Mutational analysis of a minibinder against a CheW-like domain

The target is a CheW-like domain-containing protein from a Clostridiaceae bacterium.

Target sequence: MNIDIDGYLILVIGSKRALIRLRHVKEIIGMRDFTRVPGLPEYMLGVTNVRGQIVPVCDIARRLSLISNDNRKRSIVIVETSHGDLGLVVDELEGIKRELDLSKVKRVEVRDNDFFKGYYLEGKEELYMLDFMEQANENI

Starting binder sequence: MFRFKIVKNLDGFEKIDEIEDEDGKYEIYELKDQSEDKKVYGAKYLYIKDGEKKEQVIEFSVFKKN

Predicted starting complex, target first:
């Protein structure tokens, strides 16, 4: 059988949809104020406290050079990584994809980050596949 | 490129800012001996839980874009 049943959270990031493994999602929270850390890249908004955990927060649309839709209520998806928890600002959550047909996965290696894994082909749409947990990858 | 990791301490860093929130305090740090190709920063979050002082410490690395 060529079906993955682990489950994926569907994220909206600008004009794109993305998939991230549900089992790596620890929590979803609303937007909040961030504490700035001078010198971080513009796509790193700062840090926030999540129940005593210090969590860096990434504007994933800006990281991927996508333009966010200003009229949507943004959320922060807290994901587990092998180096600590990471917050991802997304434009919208569209629910869960329970099954993934692995024959529709197109894997891609990119040079400037370790989390973009490729595309999932759903009809005419290419959904971004993101994964922050894979062990060899550190670059955000 | 950007990396982060939870670490045990920030030895060799200098505190450059301090911000309180409702539950605790952030301390922001910069590595004293920076290189040209890599800039390193840190942060701590300090709070009290069940009468005990708690802290979590994080390190950031920012690399020159190729």
């Amino acid at each position: 059988m060529n079906i993955d049943i682990d489950g994926y959270l569907i994220l909206v990031i600008g004009s794109k949809r993305a998939l991230i493994r549900l089992r790596h999602v620890k929590e979803i929270i609303g937007m909040r104020d961030f504490t700035r850390v001078p010198g971080l890249p513009e796509y790193m908004l700062g840090v926030t406290n999540v129940r005593g955990q210090i969590v860096p927060v990434c504007d994933i649309a800006r990281r991927l050079s996508l333009i966010s839709n200003d009229n949507r209520k943004r959320s922060i998806v807290i994901v587990e990584t092998s180096h600590g928890d990471l917050g991802l600002v997304v434009d919208e959550l569209e629910g869960i994809k329970r099954e993934l047909d692995l024959s529709k996965v197109k894997r891609v290696e990119v040079r400037d980050n370790d989390f973009f894994k490729g595309y999932y082909l759903e009809g005419k749409e290419e959904l971004y596949m993101l994964d922050f947990m894979e062990q060899a990858n550190e670059n955000i | 490129m950007f990396r982060f990791k939870i670490v045990k301490n920030l030895d060799g860093f200098e505190k450059i800012d301090e911000i309180e929130d409702e539950d605790g305090k952030y301390e922001i740090y910069e590595l004293k001996d920076q290189s040209e190709d890599k800039k390193v920063y840190g942060a701590k979050y300090l709070y009290i839980k069940d009468g005990e002082k708690k802290e979590q410490v994080i390190e950031f690395s920012v690399f020159k874009k190729n």

All structures and changes in binding described here are computed, not measured.

In round 1, the binder is mutated from A to L at position 43, and its complex with the target is predicted to form less readily. A43, in the binder's fourth strand, only grazes target I54. Leucine reaches target V47, but binder Y26 loses target T48 and its hydrogen bond to the N49 backbone, and binder Y41 loses target P38. The larger side chain may disturb its neighbours. The starting design remains the reference, the best design so far.

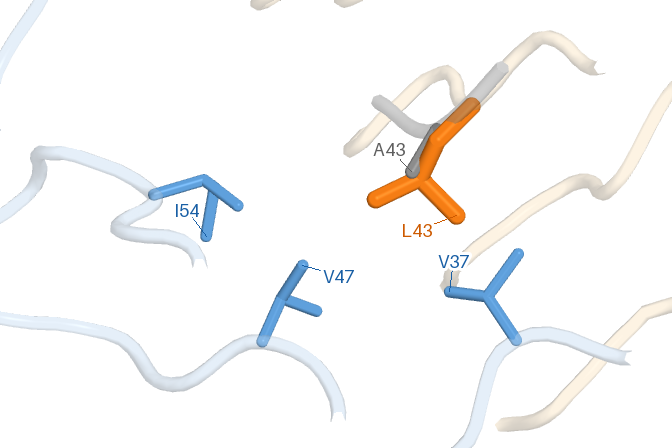
A to L at binder position 43 near target V37, V47 and I54, with the old side chain gray, the new one orange and target residues blue. Dashes in these pictures mark polar contacts in a single prediction; the text follows the consensus of the predictions, so the two can differ.

Round 2 changes I to L at position 58, and predicted affinity stays about level with the reference. Both residues pack against target I54 and P56 from the fifth strand, suggesting that this nonpolar patch accepts either branching pattern. The mutation is not kept.

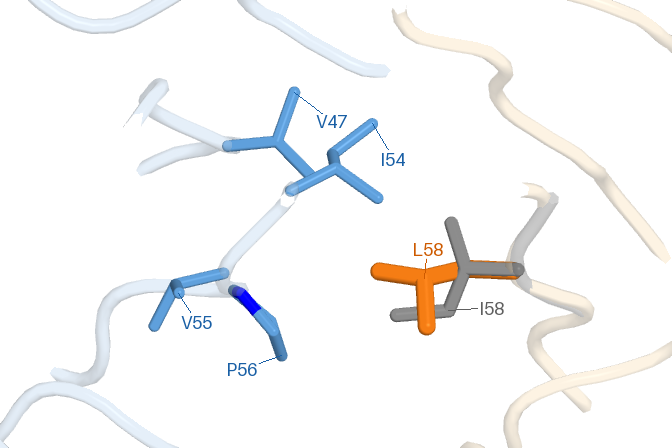
I to L at binder position 58, with target V47, I54, V55 and P56.

Round 3 combines F to L at position 2 with I to K at position 6, and the calculations indicate that the pair favors complex formation. Both lie in the first strand. L2 retains target P41, M44 and the backbone hydrogen bond to I140, while giving up packing on L40, Y43 and I140. K6 preserves the backbone bond to target H83, adds packing on G84 and hydrogen-bonds to Q53, as binder Q56 stops doing so. Lysine's long, polar-tipped chain plausibly suits this site, although neither mutation is tested alone. This variant becomes the reference.

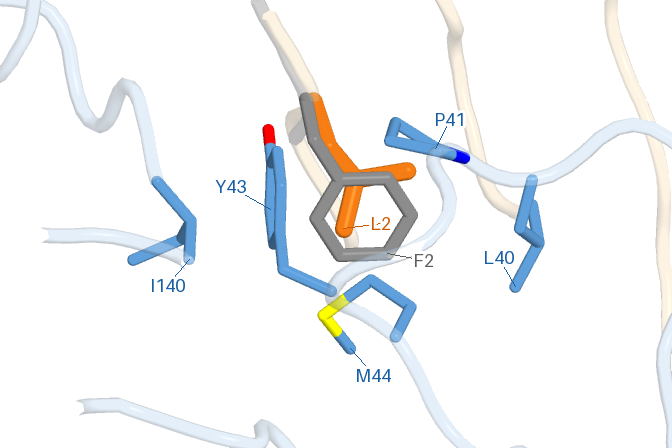
F to L at binder position 2, with target L40, P41, Y43, M44 and I140.

The round 4 variant, with M to F at position 1 and I to N at position 58, is predicted to bind less tightly than the reference. F1 keeps target N139 but loses D112, and N58 keeps target I54 but loses P56. The backbone bond between binder K6 and target H83 also disappears. A polar amide probably fits poorly where isoleucine and leucine both serve, but position 1 may contribute. Both mutations are dropped.

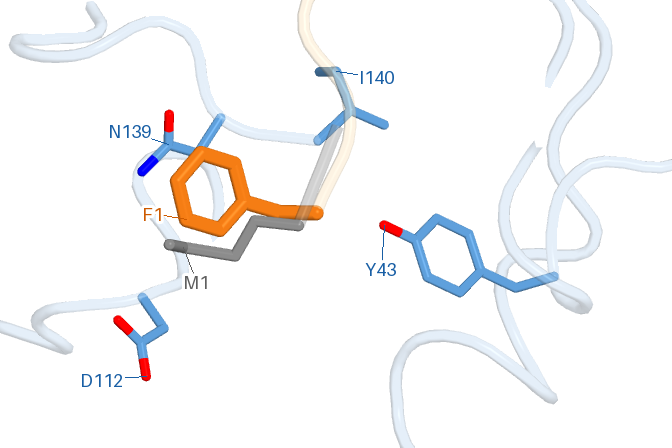
M to F at binder position 1, with target Y43, D112, N139 and I140.

In round 5, L to R at position 2 and Y to F at position 45 are together predicted to be very harmful to binding. In the reference, L2 rests on target P41 and M44, and Y45 on target N49 and I54. The variant cannot be placed reliably on the target, so its contacts are unknown. A charge on the nonpolar patch around position 2 is a plausible but unproven cause. The reference stands.

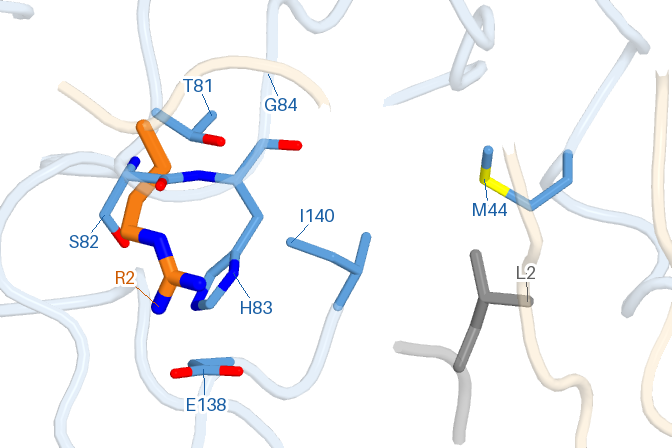
L to R at binder position 2, with the variant laid onto the earlier design's pose near target M44, H83, E138 and I140.

When round 6 changes K to E at position 44, the complex is expected to form less readily. Both residues, in the fourth strand, make only marginal contact with target I54. Elsewhere, binder K5, K6 and I58 lose contacts with target H83, Q53 and P56, respectively. The charge reversal may act indirectly, as the local contacts do not explain the result. K44 is retained.

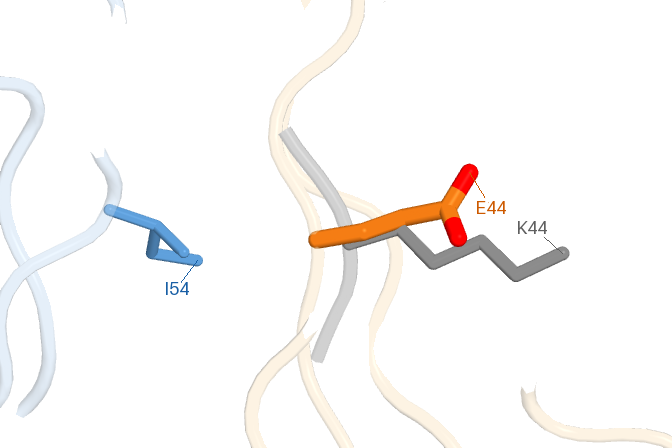
K to E at binder position 44, with target I54.

Round 7 changes A to V at position 43, and predicted affinity declines from the reference. Alanine lies at the fringe of target V47 and I54, whereas valine packs on V37. Binder Y26, I28 and Y41 lose their contacts with target T48, T35 and V37, respectively. As with leucine, added bulk appears to cost the neighbours more than it gains, and alanine stays.

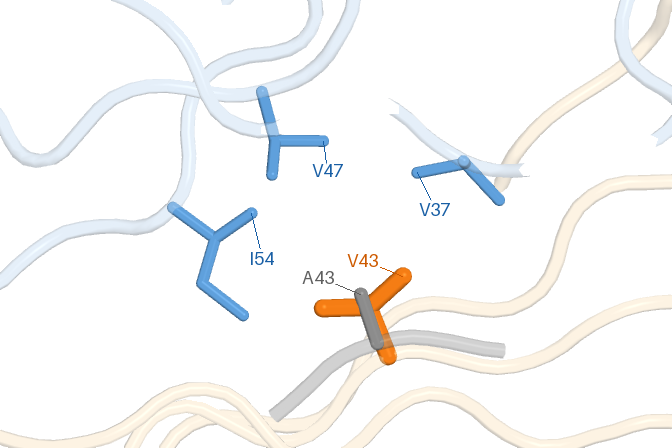
A to V at binder position 43, with target V37, V47 and I54.

For Y to L at position 45, in round 8, the calculations indicate a roughly neutral effect on complex formation. Leucine packs on target N49 and I54 as tyrosine does, so neither the ring nor the hydroxyl seems essential in this background. The reference keeps Y45.

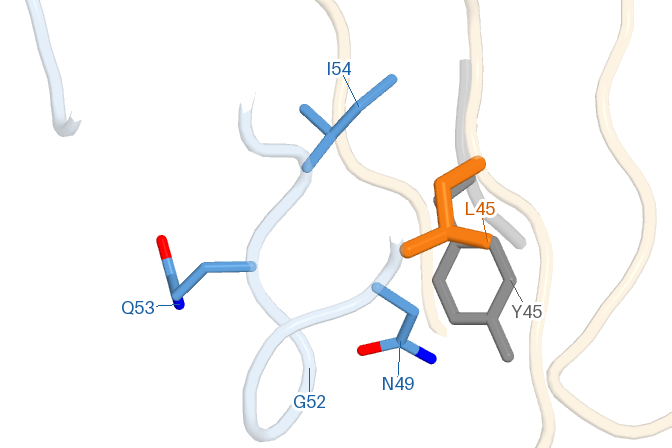
Y to L at binder position 45, with target N49, G52, Q53 and I54.

The round 9 variant, with Y to F at both positions 26 and 47, is predicted to bind more tightly than the reference. Y26, in the third strand, packs on target T35, V47 and T48 and hydrogen-bonds to the N49 backbone. F26 gives up that bond but extends its packing to N49 and I54. Position 47 rests on target G52 before and after. A fully nonpolar ring may sit better at position 26, though the gain belongs to the pair. Both mutations enter the reference.

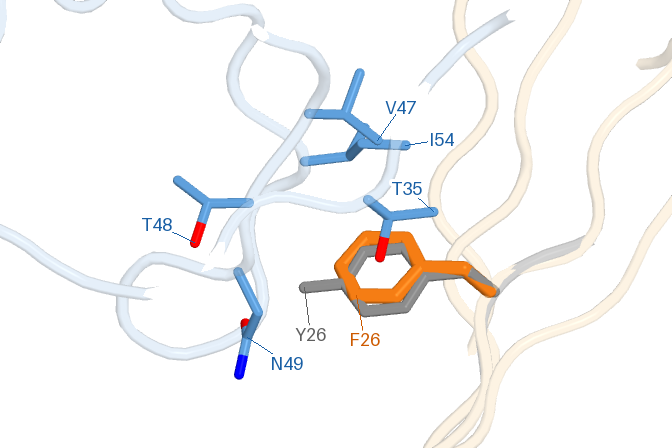
Y to F at binder position 26, with target T35, V47, T48, N49 and I54.

In round 10, L to I at position 2 and F to R at position 4 are predicted to harm binding severely. I2 keeps the contacts of leucine and adds target L40. F4 packs among target P56, G84, D85, L86 and I140. Arginine hydrogen-bonds to T81 and the backbones of G84 and D85 but loses L86 and I140, and binder K6 loses its backbone bond to target H83. The new bonds probably fail to compensate for putting a charge in a largely hydrophobic site. Neither mutation is kept.

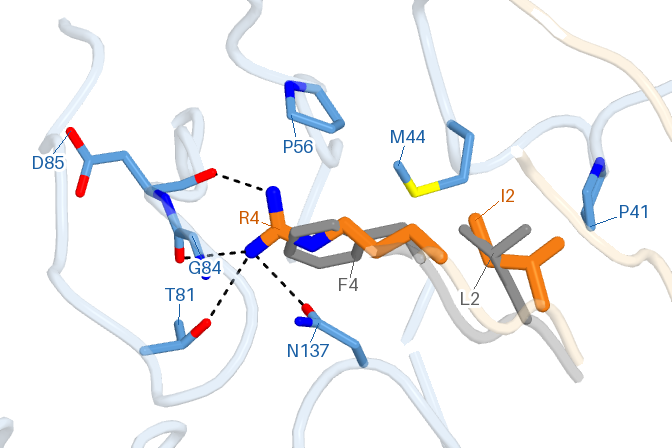
F to R at binder position 4 and L to I at position 2, with target P41, M44, P56, T81, G84 and D85.

With K to M at position 44, in round 11, the complex is expected to form about as readily as before. Methionine, like lysine, only brushes target I54. Removing the positive charge thus appears tolerable, which suggests that glutamate's negative charge or shape was the problem in round 6. The reference is unchanged.

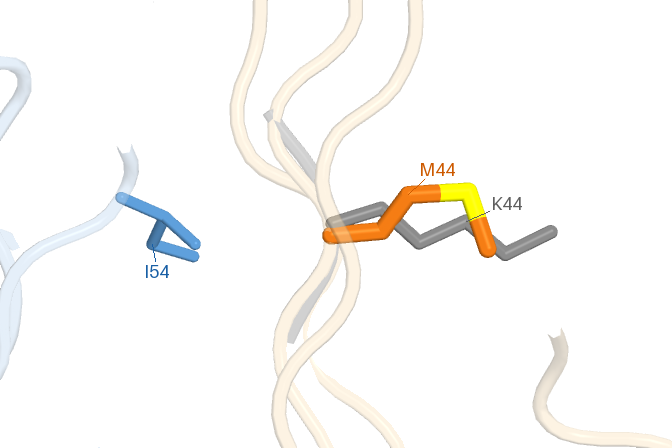
K to M at binder position 44, with target I54.

Round 12 changes Q to D at position 56, and predicted affinity improves over the reference. Aspartate keeps this fifth-strand position packed on target Q53 and I54 and adds a hydrogen bond to the I54 backbone. Binder K6 now also bonds to that backbone, though it loses target G84. The short carboxylate may accept a backbone hydrogen bond while helping to position the lysine. D56 is carried forward.

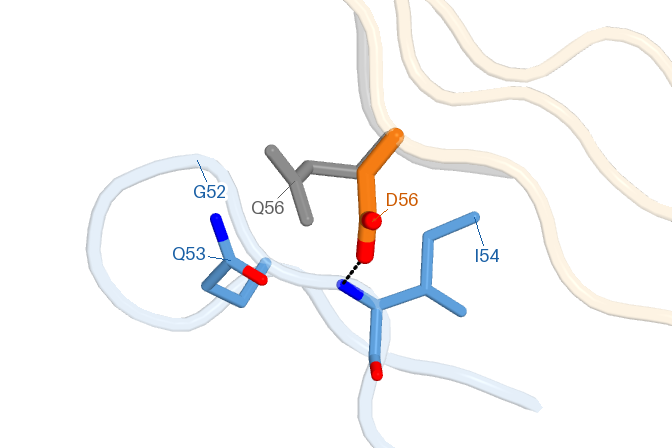
Q to D at binder position 56, with target G52, Q53 and I54.

Round 13 pairs F to L at position 4 with D to N at position 56, and the calculations indicate that this disfavors complex formation. L4 keeps target P56 but no longer reaches G84, L86 or I140. N56 bonds to the backbone of target G52 instead of I54, and binder K6 loses its bonds to target Q53 and I54. An underfilled hydrophobic site and a disrupted polar network could each account for the decline. The reference is retained.

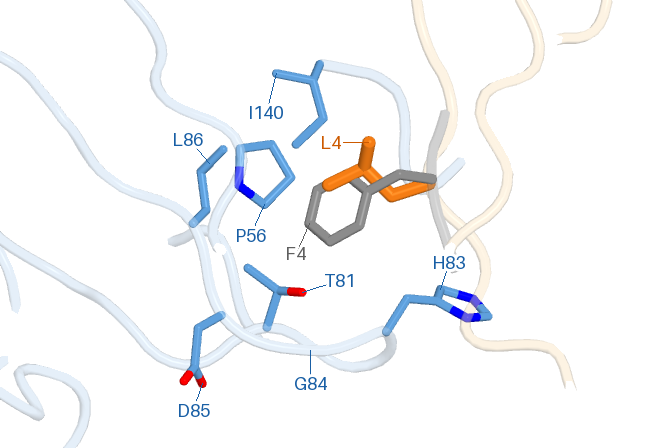
F to L at binder position 4, with target P56, G84, L86 and I140.

The round 14 variant, with F to S at position 26 and Y to N at position 45, is predicted to bind far less tightly. S26 packs on and hydrogen-bonds to target T35 but leaves V47, T48, N49 and I54. N45 touches only target I54, losing tyrosine's packing on N49 and G52 and its hydrogen bond to N49. The small polar residues probably leave too much of this surface uncovered. Both are discarded.

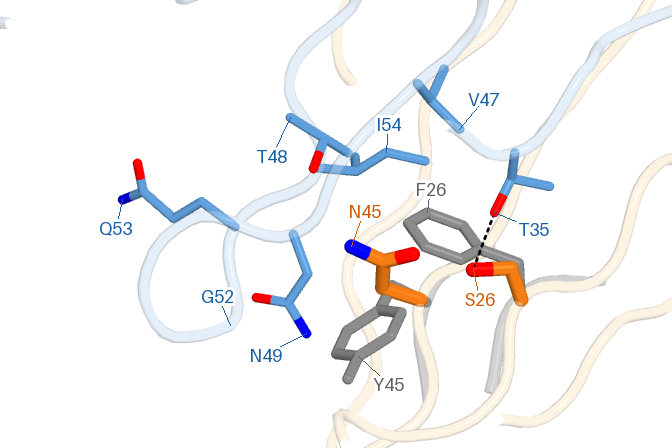
F to S at binder position 26 and Y to N at position 45, with target T35, V47, T48, N49, G52 and I54.

In round 15, L to I at position 2 and V to D at position 62 are predicted to be harmful to binding. I2 again adds target L40, and here also bonds to Y43 through the backbone. V62 packs on target L40 and P41, whereas aspartate makes no lasting contact. A carboxylate likely suits this nonpolar loop poorly, but isoleucine is never tested alone and may share the cost. Neither is adopted.

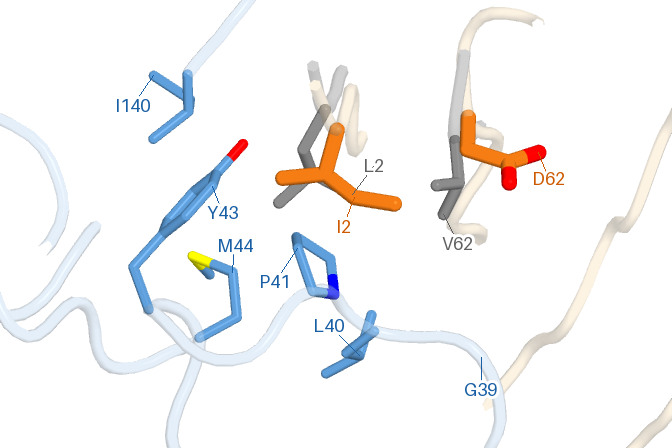
L to I at binder position 2 and V to D at position 62, with target G39, L40, P41, Y43, M44 and I140.

When round 16 changes D to G at position 23, the complex is expected to form about as readily as the reference. This loop aspartate only skims target N49, and glycine has no persistent contact, consistent with a peripheral position. D23 stays.

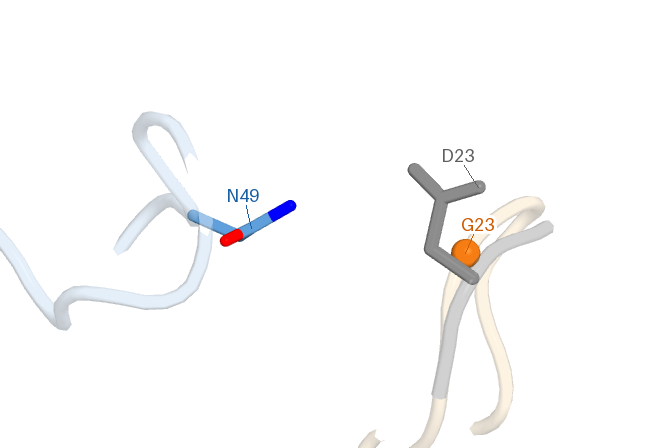
D to G at binder position 23, with target N49.

Round 17 combines F to V at position 26 with D to M at position 56, and predicted affinity falls sharply. V26, like serine, reaches only target T35, suggesting that nonpolar character cannot replace the ring's size. M56 still packs on target Q53 and I54, but both it and binder K6 lack the reference's bonds to the I54 backbone. The two effects cannot be separated, and the reference stands.

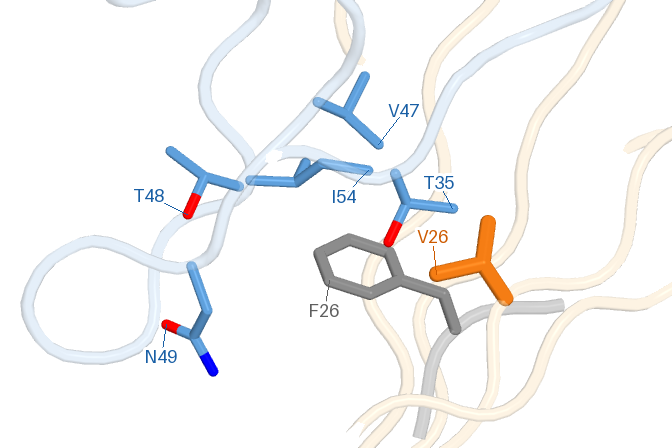
F to V at binder position 26, with target T35, V47, T48, N49 and I54.

The best design is the round 12 variant, carrying L2, K6, F26, F47 and D56. It is predicted to bind far better than the starting design, with a confidently modelled interface.

Final binder sequence: MLRFKKVKNLDGFEKIDEIEDEDGKFEIYELKDQSEDKKVYGAKYLFIKDGEKKEDVIEFSVFKKN

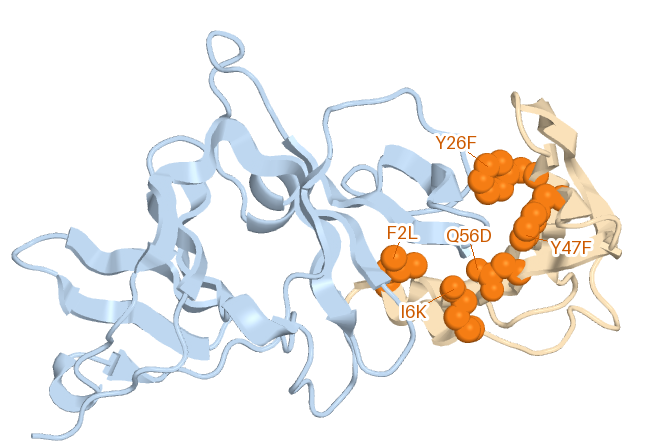
The final complex, with the target pale blue, the binder pale orange and side chains that differ from the start as orange spheres.

Overall, the predictions favor broad nonpolar packing with a few well-placed hydrogen bonds, although paired mutations leave several individual preferences inferred. At the binder's center, they favor phenylalanine at position 4, against target P56, L86 and I140, and at position 26, across target T35, V47, T48, N49 and I54. Leucine at position 2 and valine at 62 cover the target surface around P41. Position 58 accepts isoleucine or leucine, position 45 accepts tyrosine or leucine, and binder F47 and F60 add further packing. The favored polar residues are binder K6 and D56, which engage target Q53 and the I54 backbone, alongside backbone bonds from binder positions 2 and 6 to target I140 and H83. The predictions argue against enlarging binder A43, placing glutamate at 44, shrinking the rings at 4 and 26, and putting charged or small polar residues at 2, 4, 26, 45, 58 or 62.